The target, a phosphatidylethanolamine-binding protein from Pseudomonadota: MFNITKTAAALILTGLFSNVSFAAEFNLSSPDLQQGQAIAKAQYWNHFGCQGSNIRPQLDWQNAPKKTKSFAVTVYDNDAPTGSGFWHWVVYDIPANTSSIASKSLPLGAVEGNTDMGKAGYFGPCPPEGRKHNYTYKVYALDVEKLDVPKGATSALIGFFIHQHALGTASITVAAGPR

The starting design, a 94-residue minibinder: SQEELDAEGEKEAVALIKELIELLKGSDDPAEALKEIMKRTREFFEEQIKKGVSRDFLKLIAAAFIMVIGPEFEDEELSREFVKFMFDLQKKLQ

The site is made mostly of loops. The target offers nonpolar surfaces at W45, F48, P81, F86 and M117, positive charges such as K119 and R131, and exposed backbone for hydrogen bonding. The binder meets it with helix 3, supported by helices 1 and 4.

All structures and binding outcomes here are computed predictions rather than measurements. Each mutant makes one substitution in the reference, meaning the best design so far, and is compared with it.

Problem: Binder E10, in helix 1, rests against target H47 and F48, hydrogen bonding to H47 and the backbone of F48. What does E10->Q do?

Solution: The mutant is a poorer predicted binder, so E10 stays. Its complex cannot be modelled reliably, leaving the glutamine's contacts unknown. Those hydrogen bonds may need a charged acceptor more than a neutral amide.

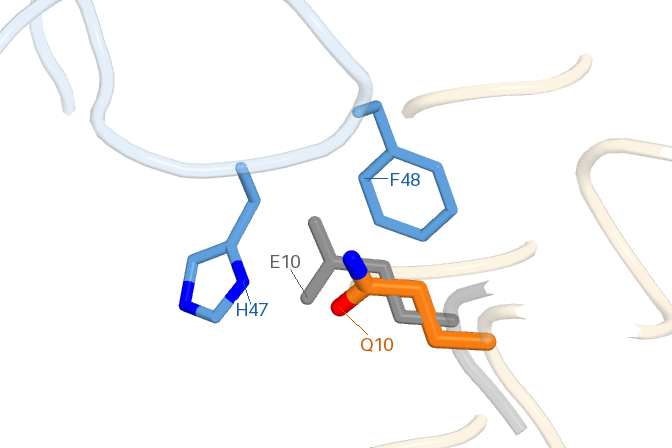
E10->Q beside target H47 and F48, with the old side chain in gray, the new one in orange and target residues in blue. Here and below, any dashes link polar atoms that lie close in one sampled model; the text follows the consensus of the predictions, so the two can differ.

Problem: Binder V68, in helix 3, only grazes target R179. How does V68->D fare?

Solution: It is expected to enhance affinity greatly, and the mutant becomes the reference. The aspartate forms a salt bridge with R179, the likely source of the gain. Nearby packing shifts too: binder M67 trades target W45 and M117 for P81 and P128, and binder I66 eases off target F86.

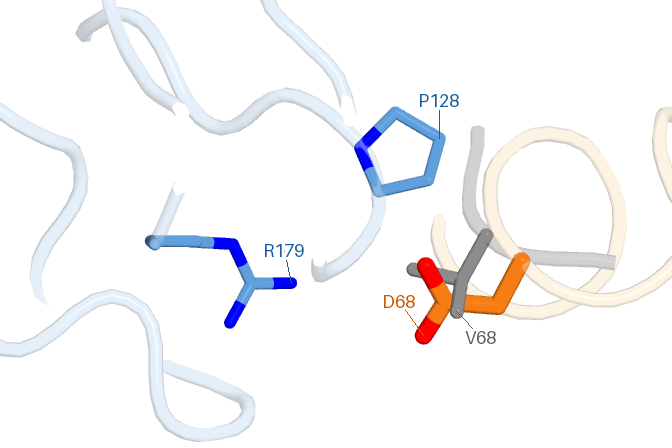
V68->D with target P128 and R179.

Problem: In the reference, binder P71 in helix 3 lies against target P81 and R131. What follows from P71->A?

Solution: This mutant is a better predicted binder and takes over as the reference. Alanine touches target P81 and P128, its backbone hydrogen bonds to R131, and binder E72 regains the salt bridge to R131 it had at the start. Removing a rigid proline may let the helix settle more comfortably.

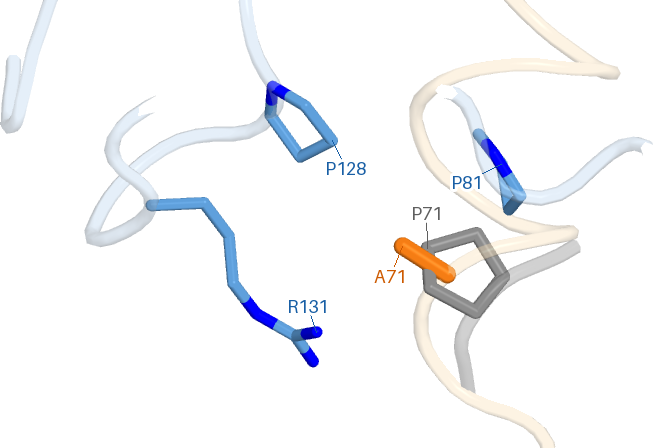
P71->A among target P81, P128 and R131.

Problem: Binder V14, in helix 1, touches target F48. Does the longer side chain of V14->M matter?

Solution: Predicted binding is about the same, and valine stays. Methionine also meets F48. Binder L60 gains contact with target M117 while binder F57 loses its contact with F48, changes that may cancel.

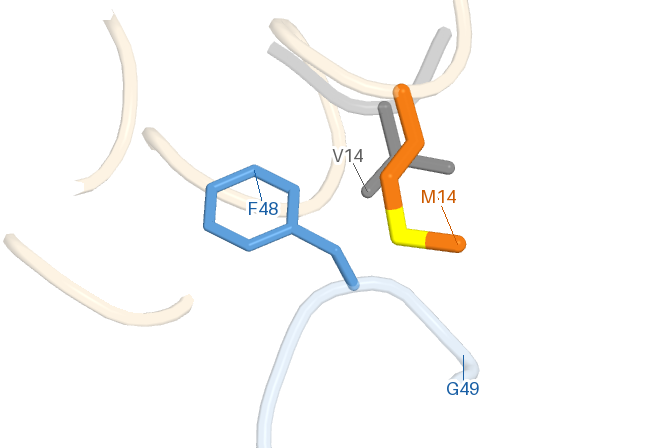
V14->M near target F48 and G49.

Problem: Binder S79, in helix 4, has only a glancing contact with target P81. What is the effect of S79->R?

Solution: The substitution is expected to help, and it joins the reference. Arginine settles against P81 without a new salt bridge, so the benefit probably comes from its long side chain covering the proline ring.

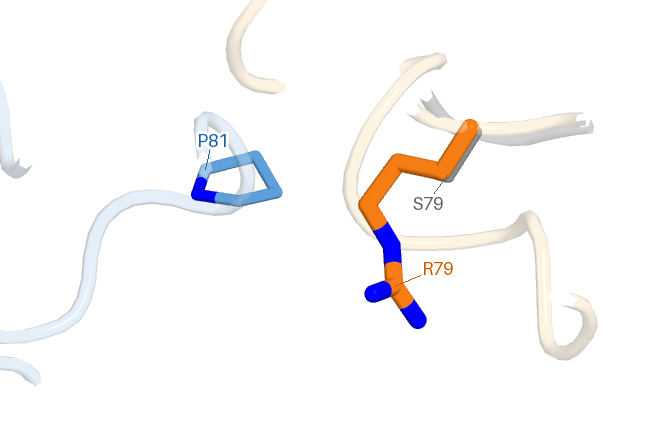
S79->R next to target P81.

Problem: Binder I66, in helix 3, sits at the edge of contact with target P81, T82 and F86. What happens with I66->Y?

Solution: A large drop in affinity is predicted, so isoleucine remains. Tyrosine reaches T82 and F86, but helix 4 loses contacts: binder V83 with target T82, and binder F87 and Q90 with target D116. The bulky ring may crowd that helix away.

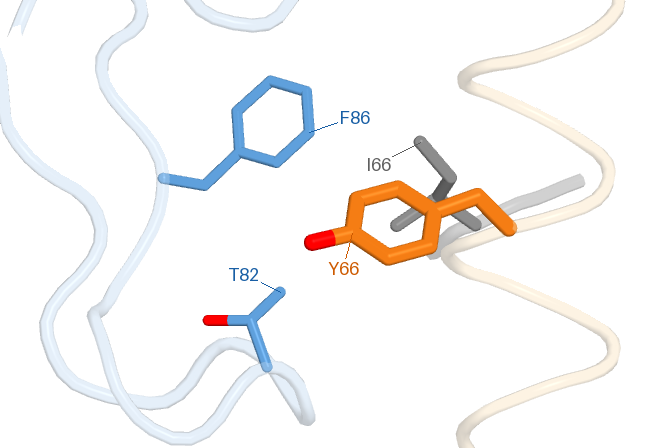
I66->Y with target T82 and F86.

Problem: Binder M67, in helix 3, nestles among target A80, P81, F86 and P128. How does M67->Y compare?

Solution: Expected affinity hardly moves, and the reference keeps methionine. Tyrosine retains those partners, touches target H133, and hydrogen bonds to target D77 and H88. However, the salt bridge from binder D68 to target R179 disappears, which may offset the additions.

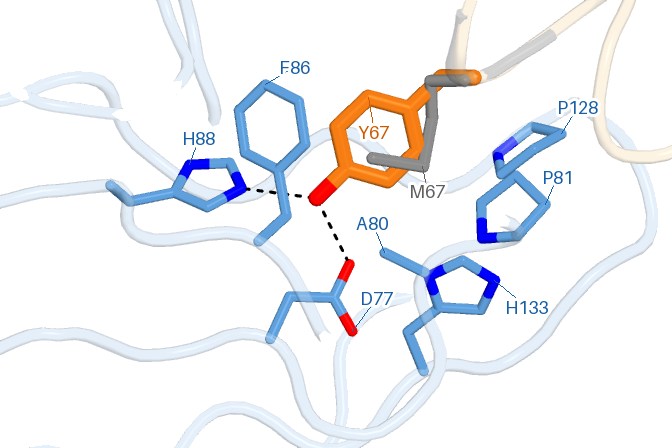
M67->Y amid target D77, A80, P81, F86, H88, P128 and H133.

Problem: The ring of binder F87, in helix 4, leans on target T82 and D116. What does F87->D bring?

Solution: The mutant is a far poorer predicted binder and is set aside. Aspartate makes no lasting contact with the target, and binder Q90 loses its hydrogen bond to the D116 backbone. Lost packing and repulsion from the acidic D116 probably both contribute.

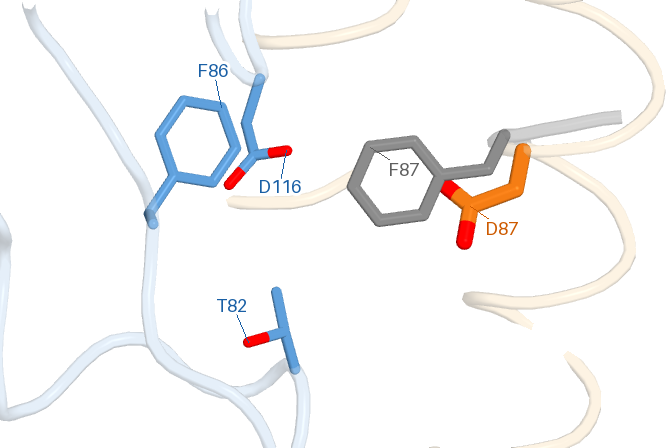
F87->D near target T82, F86 and D116.

Problem: Binder E72, in helix 3, forms a salt bridge with target R131. Does shortening it with E72->D change anything?

Solution: Predicted affinity is essentially unchanged, so E72 stays. Aspartate keeps the bridge, and binder A71 gains packing against R131. The flexible arginine seems able to meet either acid.

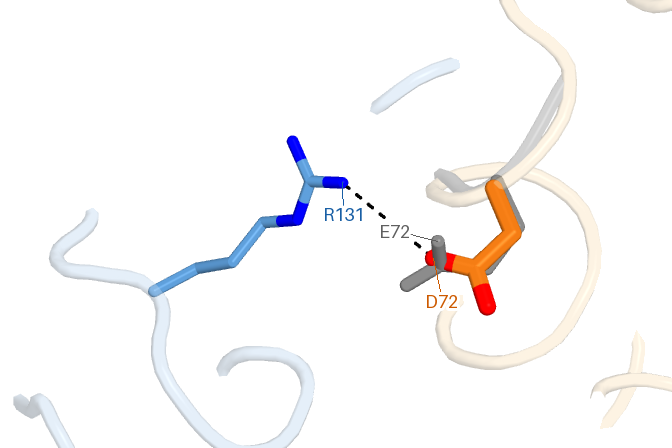
E72->D beside target R131.

Problem: Binder D56, in helix 3, lies against target K119 and pairs with its charge. What comes of D56->N?

Solution: It is expected neither to help nor to hurt, and is not carried forward. Asparagine still touches K119 but gives up the salt bridge. That pair apparently adds little, perhaps because water competes for both charges.

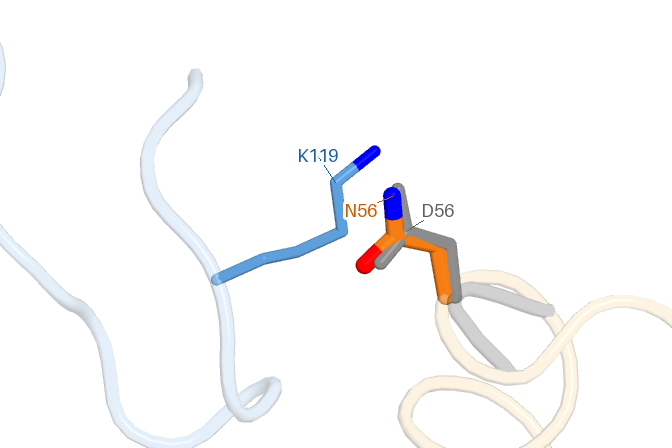
D56->N beside target K119.

Problem: Binder D68 holds its salt bridge with target R179. How does the longer acid of D68->E do?

Solution: The two designs are comparable predicted binders, and D68 remains. Glutamate keeps the bridge, touches target P128 and hydrogen bonds to the backbone of target E129. Taken with the valine comparison, this suggests that charge matters more here than length.

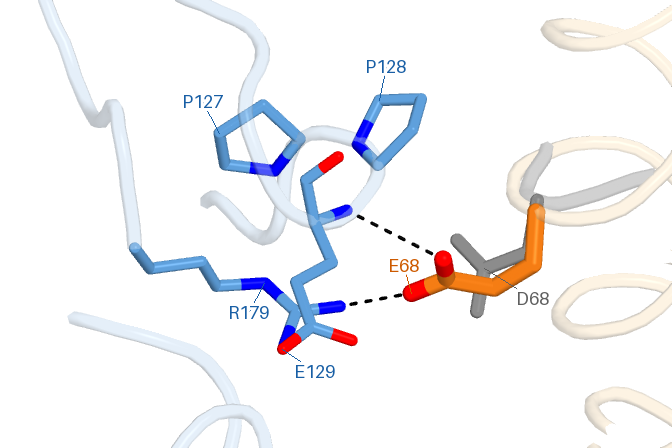
D68->E with target P127, P128, E129 and R179.

Problem: Binder F87 still covers target T82 and D116. What about a smaller nonpolar residue, with F87->V?

Solution: This is expected to reduce affinity, so phenylalanine is retained. Valine finds no stable contact with the target, probably because it is too short. The loss is milder than with aspartate, consistent with one cost for removing the ring and another for adding negative charge.

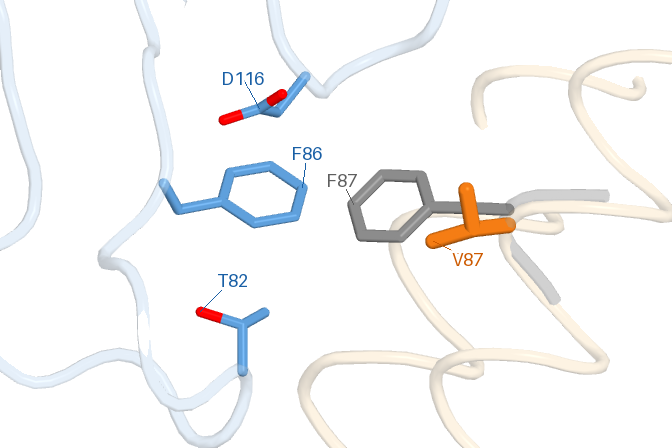
F87->V near target T82, F86 and D116.

Problem: Binder I61, in helix 3, presses against target F48. What does swapping isomers with I61->L do?

Solution: The swap is expected to hurt, and I61 stays. Leucine still touches F48, but binder F57 no longer does, while binder A71 gains packing against target R131. Side-chain shape may matter, though the contacts do not settle it: V14->M loses the same F57 contact with no predicted penalty.

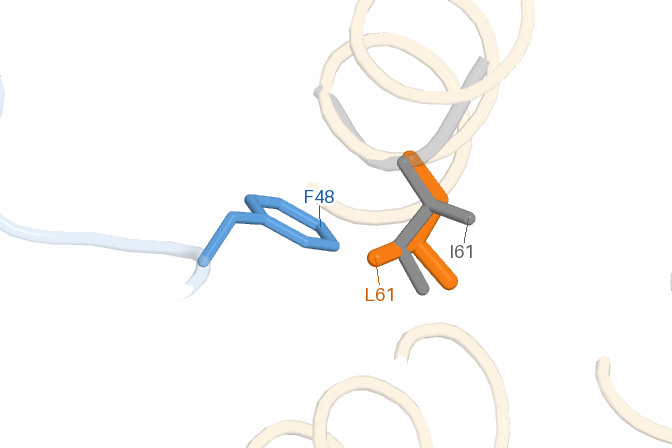
I61->L next to target F48.

Problem: Binder A71 touches target P81 and P128, and its backbone hydrogen bonds to target R131. What is the result of A71->Y?

Solution: Modelled binding stays roughly level, and alanine is kept. Tyrosine contacts target D79, A80, P81 and R131, hydrogen bonding to the backbones of the first two. Binder E72 loses its salt bridge with R131, so gains and losses may balance.

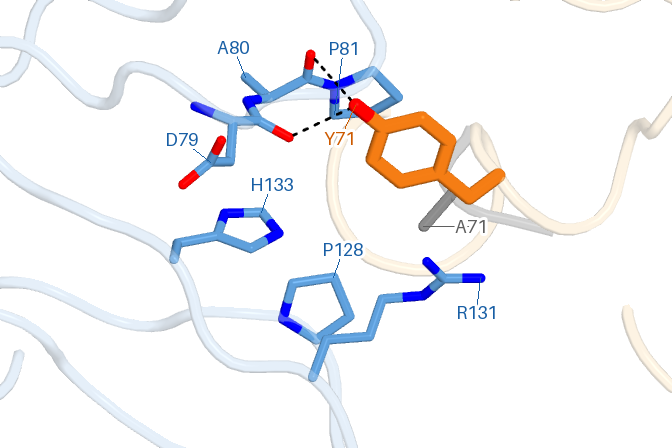
A71->Y among target D79, A80, P81, P128, R131 and H133.

Problem: Binder Q90, in helix 4, hydrogen bonds to the backbones of target D116 and M117 and rests on target G118. Where does Q90->K lead?

Solution: It is expected to reduce affinity sharply, and the reference stands. Lysine keeps only the bond to D116, and binder F87 loses contact with that same residue. Glutamine's amide can both donate and accept hydrogen bonds, which likely suits this backbone better than lysine, a donor only.

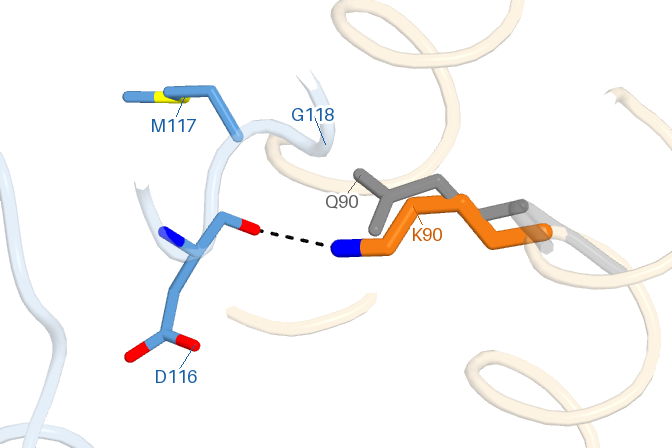
Q90->K with target D116, M117 and G118.

The best design overall carries V68->D, P71->A and S79->R. It is a far better predicted binder than the start, and its interface is modelled with confidence.

Its sequence: SQEELDAEGEKEAVALIKELIELLKGSDDPAEALKEIMKRTREFFEEQIKKGVSRDFLKLIAAAFIMDIGAEFEDEELRREFVKFMFDLQKKLQ

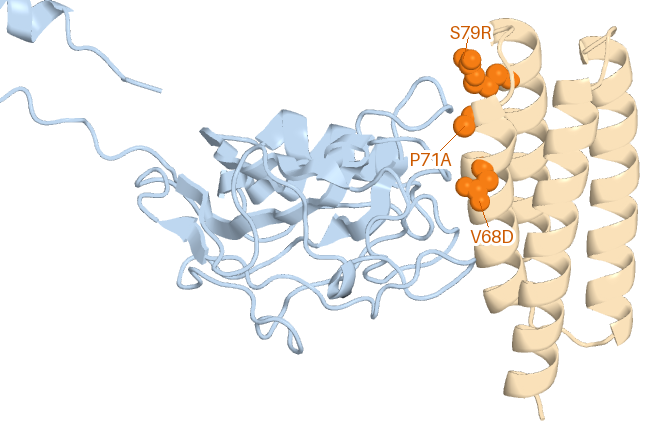
The final complex, with the target in pale blue, the binder in pale orange and the side chains that differ from the start as orange spheres.

The predictions favor an acid at binder position 68, either aspartate or glutamate, facing target R179. They prefer alanine to proline at 71, with tyrosine doing about as well, and arginine to serine at 79, against target P81. Helix 4 does best with the ring of F87 and the amide of Q90 along the target's D116 to G118 loop. Around target H47 and F48, the favored binder residues are glutamate at 10 and isoleucine at 61.

Other binder positions allow some choice: valine or methionine at 14, aspartate or asparagine at 56, methionine or tyrosine at 67, and either acid at 72. The predictions weigh most heavily against tyrosine at 66, aspartate at 87 and lysine at 90, and also disfavor glutamine at 10, leucine at 61 and valine at 87. Extra contacts alone do not ensure higher predicted affinity, especially when a larger side chain costs its neighbors their own.